# An antibody Fv against a fungal ribosomal protein/NADH dehydrogenase domain

The surface this antibody covers has a small beta sheet, a helix lying alongside it, and neighbouring loops. It belongs to a ribosomal protein/NADH dehydrogenase domain-containing protein from the sordariomyceta fungi.

Target sequence: MSGKYAFTKALKEVRFLFCQTGEHSAATRSFVARAYPTMKKNNPQTPILLREAAGTLPKVYARYEFGVEKSQSLEGLSDKQIEDTVTTLVKNGA

Starting antibody Fv: VH: EVQLVESGGGLVQPGGSLRLSCATSGYTFTDYYLHWMRQAPGKGLEWVAGIYPDDGKTSHNQRFMDRFTISVDKSTSTAYMQMNSLRAEDTAVYYCARPDSGEWYELGDYKIVWGQGTLVTVSS VL: DIQMTQSPSSLSASVGDRVTITCRASQDIIGLLNWYQQKPGKAPKLLIYYASILPSGVPSRFSGSGSGTDYTLTISSLQPEDFATYYCQQTLKTPYTFGQGTKVEIK

A model of the two together, with the target as the first chain:
């Protein structure tokens, strides 16, 4: 249960939105590349979804129980800042 | 089912032109990037160009950009590559490919759909 | 342009062998690398996405690793159907360049 990216039980899904080709999204794409295996291993029942759309600035969404949803822009964030932002959403809940 | 079918390849003389087509089906054409790759006989793969059909914005490998132009027809869900001033070294199988994008997907289910390819032969 | 260099250009191995193919980028590509398998007369098939992620349907004997400029595809126990050419491709920025390929032949 505990470990890197152990999701709160209230979390129902995580979604990443970004641009496949834009430099703004390179850090987010890199984060997803390195973190996804651990996230999925530690939370096999929680959907981790991606959508790539042209010109889209990077953003993360968390949907929790009772229909609560939060989102955060990832634009301009470093790899560490992206990790901290995502960790807050997936571990600390709504 | 997602399908991409290339056509328009054939034999052409040096200096000639061809227009390749990539007919798509089974998905929302405007929501996904579409890319062209090529492979000369016995050689490796090379990325040629990409397009986002919704806004028509393109990216090009600079090696080809003054001779090859890509476009789309949204009404028929078809991408095109116009190849002008063809040279012997342009002899290759040309592929179109659509990486996952546009819709929400789980990363472990990521797919790239390739067409079967169409052969272009530039020879006297 | 980011140059991608594969090693070796070709190899021969026996069924059951562990096979390792390397791919080096001319600059840091931050894990944005795909591996493809291509059999004669066929379009390439995606094996590895984002350096290390196996799409569903790809046999678990395939794995990818690496970071920065150095990346590796490993086949843990070579099977007869793994006779093919393998390519890496960086997806950080255009032109999305490929390695020159590694041909794997079964002894």

Residues are numbered sequentially along each chain, not by an antibody numbering scheme. The structures and binding effects described here may be plausible, but all are computed rather than measured.

At the start, the third heavy-chain loop, CDR-H3, runs along the target strand from I48 to E52 and reaches target Y36 and K40 on the helix. CDR-H1 and CDR-H2 face the target loops around Q20, T21 and A54, while the light chain covers the helical stretch from target A26 to Y36. Each design is compared with its parent sequence, the best one found up to that point.

Design 1. The replacements are heavy-chain Y52K, Y105A and E106A, with light-chain T91G. In the parent, heavy-chain Y52 rests on target A54, heavy-chain Y105 hydrogen-bonds to target L50 and E52, and heavy-chain E106 bonds to target Y36 and I48 while forming a salt bridge with target K40. The light-chain T91 backbone bonds to target R29. Predicted affinity declines steeply from the parent sequence. The antibody cannot be placed reliably, so there are no new contacts to read. Removing so many interacting side chains is a likely cause, but no single replacement can be blamed.

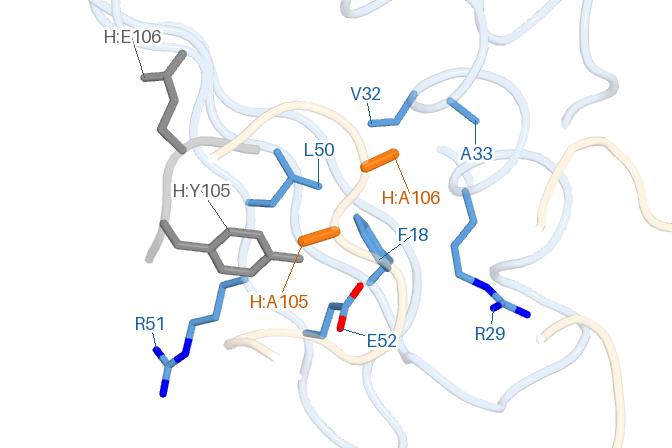
Heavy-chain Y105A and E106A are laid onto the parent's pose near target L50, R51 and E52, with old side chains gray, new ones orange and target residues blue. Here and below, any dashes link polar atoms that lie close in one sampled model; only those that persist from model to model count as bonds in the text.

Design 2. Heavy-chain P99Y and L107Y come with light-chain Y50W and K93N. Heavy-chain P99 grazes target Q20, and heavy-chain L107 lies against target Y36 and L50. Light-chain Y50 covers target V32 and A33, while light-chain K93 has no lasting contact. The predicted effect on binding is strongly negative. No dependable pose emerges. Three of the replacements add bulk at the interface, so crowding is a reasonable guess.

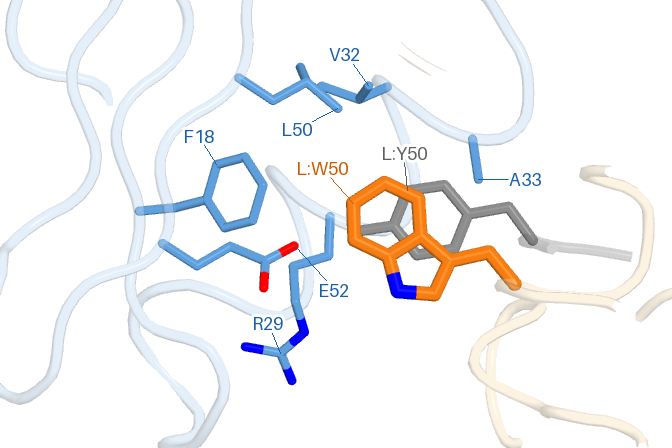
Light-chain Y50W is shown with target F18, R29, V32 and A33.

Design 3. The only replacement is heavy-chain D55N in CDR-H2, where the aspartate makes no consistent contact with the target. The prediction is an improvement on the parent sequence, and this design becomes the new parent. The asparagine only brushes target A54. Heavy-chain Y33 gains a hydrogen bond to the target Q20 backbone and contact with target E52 and A53, while heavy-chain G102 loses its backbone bond to target E52. Removing a negative charge may help the neighbouring loops settle against the target.

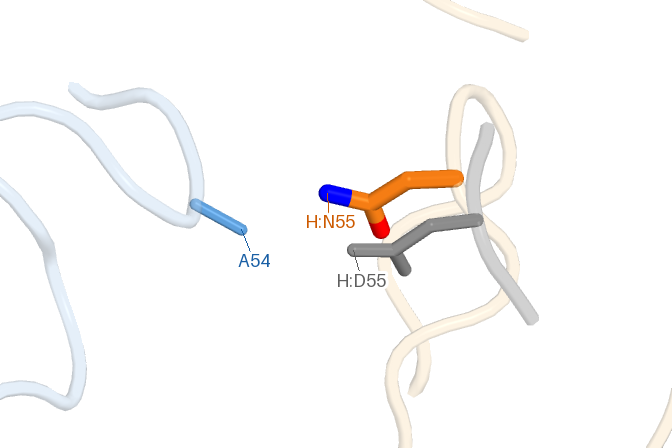
Heavy-chain D55N is shown beside target A54.

Design 4. Heavy-chain S101G, E103G and L107V all fall in CDR-H3. The serine touches target E52 and shares a backbone hydrogen bond with it, the glutamate skims target L50 and R51, and the leucine sits on target Y36 and L50. Computed affinity improves over the parent sequence, and all three replacements carry forward. Heavy-chain G101 keeps the backbone bond, and heavy-chain G103 stays peripheral. Heavy-chain V107 keeps the leucine's partners and adds packing and a backbone bond with target I48, although heavy-chain Y33 loses its recent gains. Smaller side chains may let the loop pair more closely with the target strand, a geometry that suits valine.

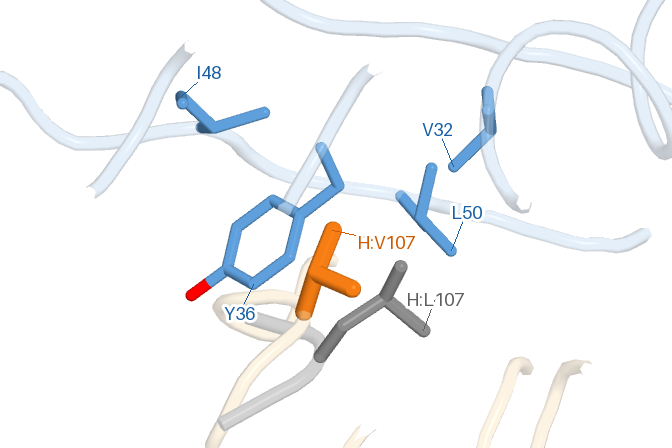
Heavy-chain L107V is shown among target V32, Y36, I48 and L50.

Design 5. Heavy-chain Y33F and N55L join light-chain I30K and Y96W. Heavy-chain Y33 contacts target Q20, T21 and A54, the last of which heavy-chain N55 just reaches. Light-chain I30 lies on target A26 and S30, and light-chain Y96 grazes target Q20 and T21. The modelled effect on binding is positive, and all four replacements enter the parent sequence. Heavy-chain F33 now meets target Q20, E52, A53 and A54, and heavy-chain L55 settles on target A54. Light-chain W96 presses against target Q20 and T21, while light-chain K30 retains target S30. Fuller nonpolar cover of the target loops could explain the gain, though the credit cannot be divided here.

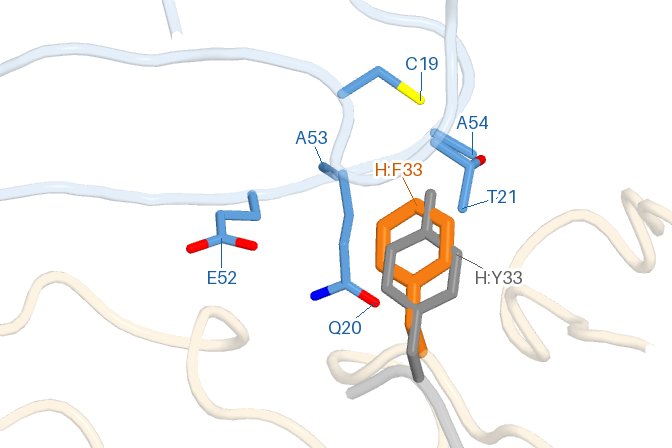
Heavy-chain Y33F is shown with target Q20, T21 and E52 to A54.

Design 6. This design combines heavy-chain G102N, W104F and E106K with light-chain L92K. The heavy-chain G102 backbone bonds to target R51, and heavy-chain W104 spreads across the target sheet, over R15 to L17, L49 to R51 and Y61. Heavy-chain E106 holds target Y36, K40 and I48, and the light-chain L92 backbone bonds to target R29. The prediction is a large regression from the parent sequence. Heavy-chain N102 loses touch with the target, heavy-chain F104 covers less of the sheet, and heavy-chain K106 shifts to target P47 and L49. A salt bridge from light-chain K92 to target E23 does not compensate. The smaller ring, the lost backbone bond and a positive charge near target K40 may all contribute.

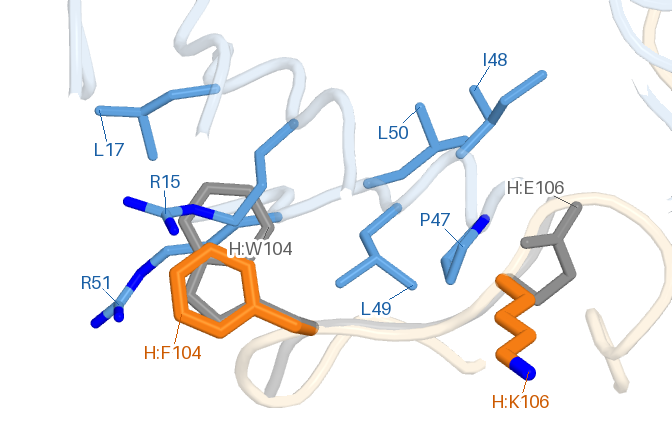
Heavy-chain W104F and E106K are shown with target R15, L17 and P47 to R51.

Design 7. Heavy-chain F33Y returns a hydroxyl to the ring that contacts target Q20, E52, A53 and A54. Predicted affinity shows no real departure from the parent sequence, which keeps phenylalanine. The tyrosine packs similarly and hydrogen-bonds to the backbone of target Q20 and A54. Those bonds may only repay the cost of taking the hydroxyl out of water.

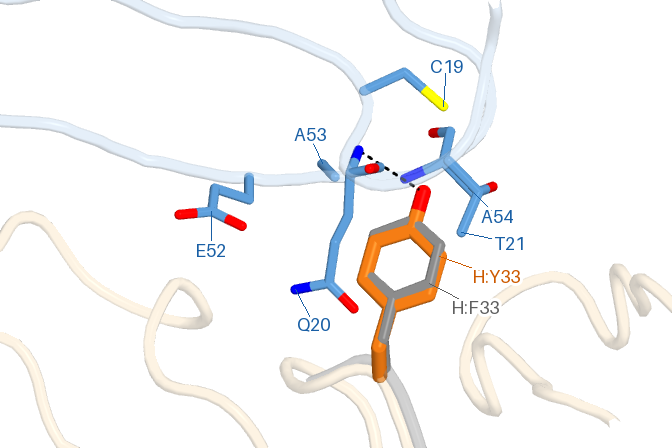
Heavy-chain F33Y is shown with target Q20, A53 and A54.

Design 8. Heavy-chain G108E adds a side chain where the glycine backbone bonds to target Y36. The expected effect on binding is neutral, and glycine stays. The glutamate makes its own hydrogen bond to target Y36, but heavy-chain E106 loses its hold on target Y36 and I48. This looks like an even trade, with the salt bridge to target K40 left intact.

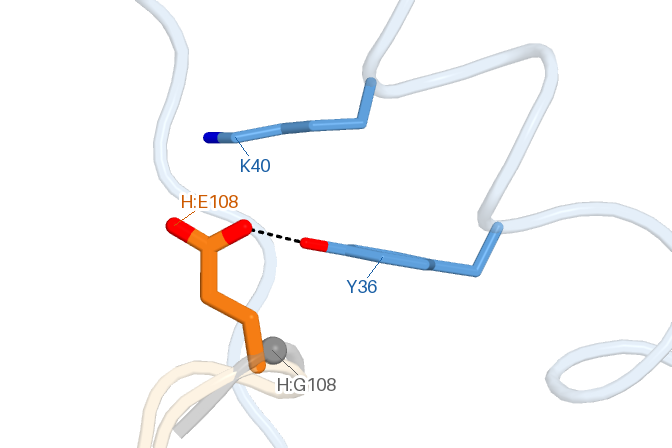
Heavy-chain G108E is shown near target Y36 and K40.

Design 9. Heavy-chain Y52W and Y105V accompany light-chain Y49V and L92E. Heavy-chain Y52 rests on target A53 and A54. Heavy-chain Y105 packs and hydrogen-bonds with target L50 and E52, which light-chain Y49 only skims, and the light-chain L92 backbone bonds to target R29. The prediction is essentially no change from the parent sequence, which is retained. Heavy-chain V105 lets go of target E52 but keeps its packing and backbone bond with target L50, while heavy-chain W52 extends to target E52. The new light-chain residues make little or no contact. Backbone pairing may matter more than the ring at heavy-chain position 105, though gains elsewhere could mask a loss.

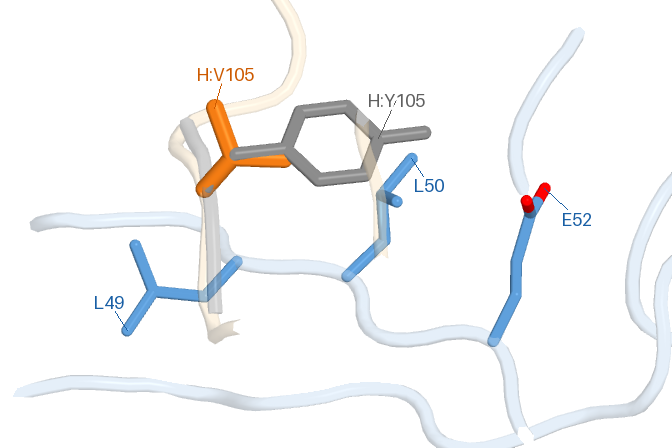
Heavy-chain Y105V is shown with target L49, L50 and E52.

Design 10. The replacements are heavy-chain D31S and G102V, with light-chain G31R. Heavy-chain D31 lightly touches target E52, the heavy-chain G102 backbone bonds to target R51, and light-chain G31 grazes target A33. Modelled affinity falls far below that of the parent sequence. Light-chain R31 lies against target A33 and R34, heavy-chain S31 has no stable partner, and heavy-chain V102 loses the bond to target R51. A branched side chain may distort CDR-H3 here, and placing arginine beside target R34 may add repulsion.

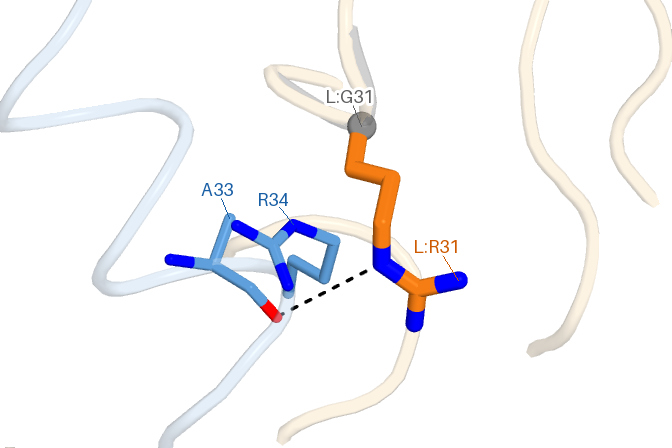
Light-chain G31R is shown beside target A33 and R34.

Design 11. Heavy-chain L55N puts asparagine back in place of the leucine resting on target A54. The computed effect on binding is neutral, so leucine stays. The asparagine makes only glancing contact with target A54 and G55. Together with design 3, this suggests that losing the aspartate's charge matters more here than adding nonpolar contact.

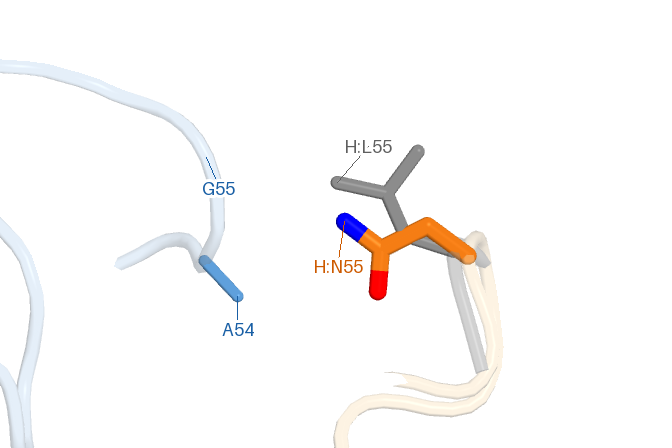
Heavy-chain L55N is shown with target A54 and G55.

Design 12. Heavy-chain F33M and K57Y come with light-chain Y50H. Heavy-chain F33 spans target Q20 and E52 to A54, heavy-chain K57 leans on target A54, and light-chain Y50 covers target V32 and A33. The prediction is a regression from the parent sequence. Heavy-chain M33 picks up target T21 but gives up target E52 and A53. Heavy-chain Y57 still meets target A54, while heavy-chain L55 no longer does, and light-chain H50 loses target V32. Poorer packing on the loops, the helix or both is a likely explanation.

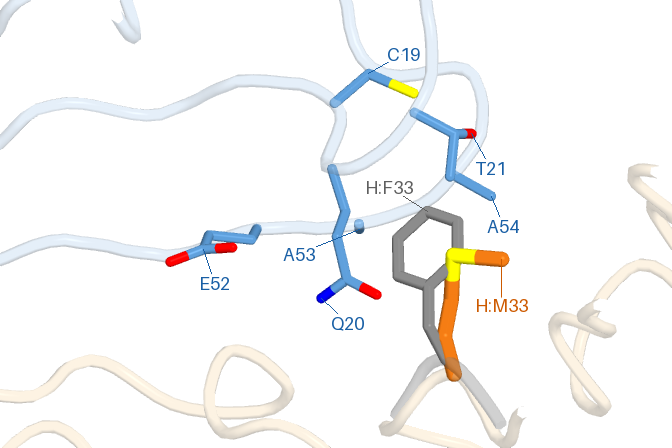
Heavy-chain F33M is shown with target Q20, T21 and E52 to A54.

Design 13. Heavy-chain F33Y, Y105W and E106Y are combined with light-chain Y50W. In the parent, heavy-chain F33 sits between target Q20 and A54, heavy-chain Y105 engages target L50 and E52, and heavy-chain E106 holds target Y36, K40 and I48. Light-chain Y50 lies on target V32 and A33. Predicted affinity drops sharply from the parent sequence. Both tryptophans reach more of the target, including F18, but heavy-chain Y106 moves to target P47 and L49 without the glutamate's polar bonds. Heavy-chain G108 also loses target Y36. Since heavy-chain F33Y alone is neutral, suspicion falls on the lost polar network or crowding by the larger rings.

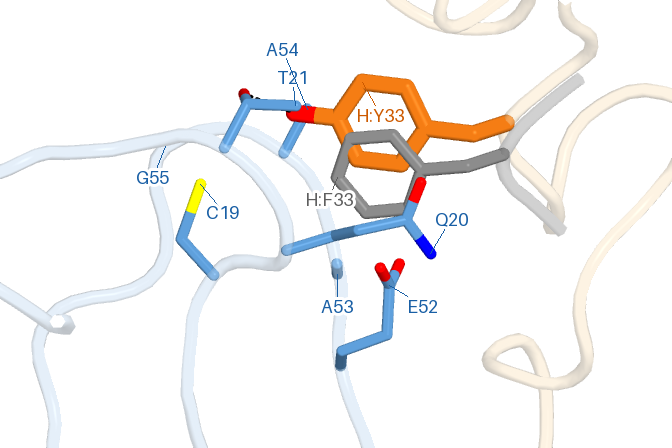
Heavy-chain F33Y is shown with target C19 to T21 and E52 to G55.

Design 14. Heavy-chain F33P, D100S and G101L join light-chain Y50S. Heavy-chain F33 covers target Q20 and E52 to A54, heavy-chain D100 brushes target Q20 and E52, and heavy-chain G101 pairs with the target E52 backbone. Light-chain Y50 contacts target V32 and A33. The expected effect on binding is strongly negative. Heavy-chain S100 gains a hydrogen bond to target E52, but heavy-chain L101 disengages and heavy-chain G102 loses target R51. Heavy-chain P33 scarcely reaches target Q20, and light-chain S50 keeps only target A33. The design probably suffers from both lost aromatic cover and broken strand pairing.

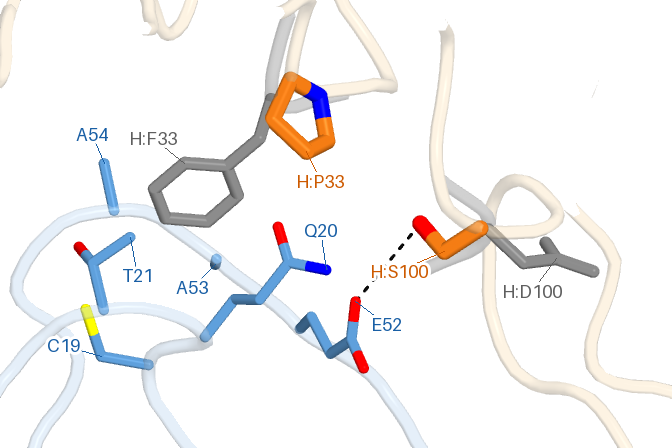
Heavy-chain F33P and D100S are shown with target Q20, T21 and E52 to A54.

Design 15. Heavy-chain G103F places a large ring where glycine skims target L50 and R51. The prediction is no appreciable change from the parent sequence, and glycine stays. The phenylalanine touches the same residues just as lightly, which suggests that its side chain points away from the interface.

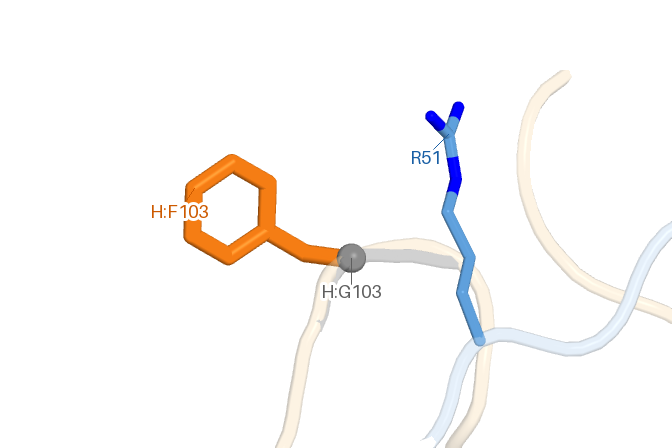
Heavy-chain G103F is shown near target R51.

The best overall is design 5, which is predicted to bind far better than the starting antibody. It carries heavy-chain Y33F, D55L, S101G, E103G and L107V, with light-chain I30K and Y96W.

Final antibody Fv: VH: EVQLVESGGGLVQPGGSLRLSCATSGYTFTDYFLHWMRQAPGKGLEWVAGIYPDLGKTSHNQRFMDRFTISVDKSTSTAYMQMNSLRAEDTAVYYCARPDGGGWYEVGDYKIVWGQGTLVTVSS VL: DIQMTQSPSSLSASVGDRVTITCRASQDIKGLLNWYQQKPGKAPKLLIYYASILPSGVPSRFSGSGSGTDYTLTISSLQPEDFATYYCQQTLKTPWTFGQGTKVEIK

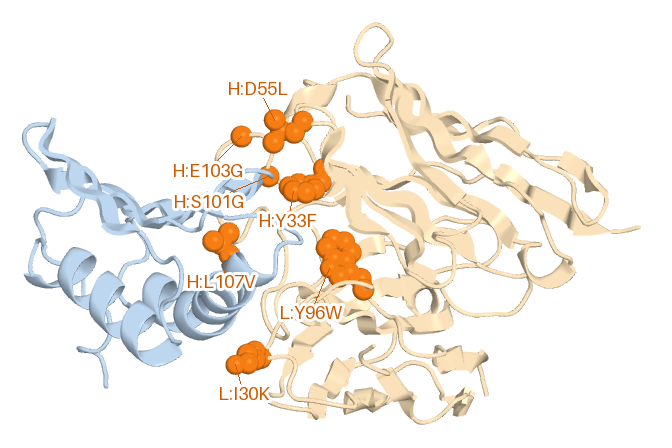
The final complex is shown with the target pale blue, the antibody pale orange and side chains that differ from the start as orange spheres.

The predictions favor a CDR-H3 that lies backbone to backbone along the target strand from I48 to E52. On the heavy chain, that means glycine at 101 and 102, tryptophan at 104 to cover the sheet, glutamate at 106 facing target K40, and a compact valine at 107. Every design that replaces heavy-chain G102 or E106 fares far worse, although always with other replacements present.

Around that core, the predictions favor phenylalanine or tyrosine at heavy-chain 33, an uncharged residue at heavy-chain 55, and tyrosine at light-chain 50 against the helix. Tryptophan at light-chain 96 belongs to a favorable group of replacements but is never tested alone. There is some freedom in the heavy chain, where G103F, G108E and, in combination, Y105V are tolerated.

The predictions argue against adding bulk at heavy-chain 101 and 102, removing the acid opposite target K40, and giving up aromatic cover on the sheet, loops and helix. Extra contact from larger rings is not expected to rescue a design that loses its polar anchors.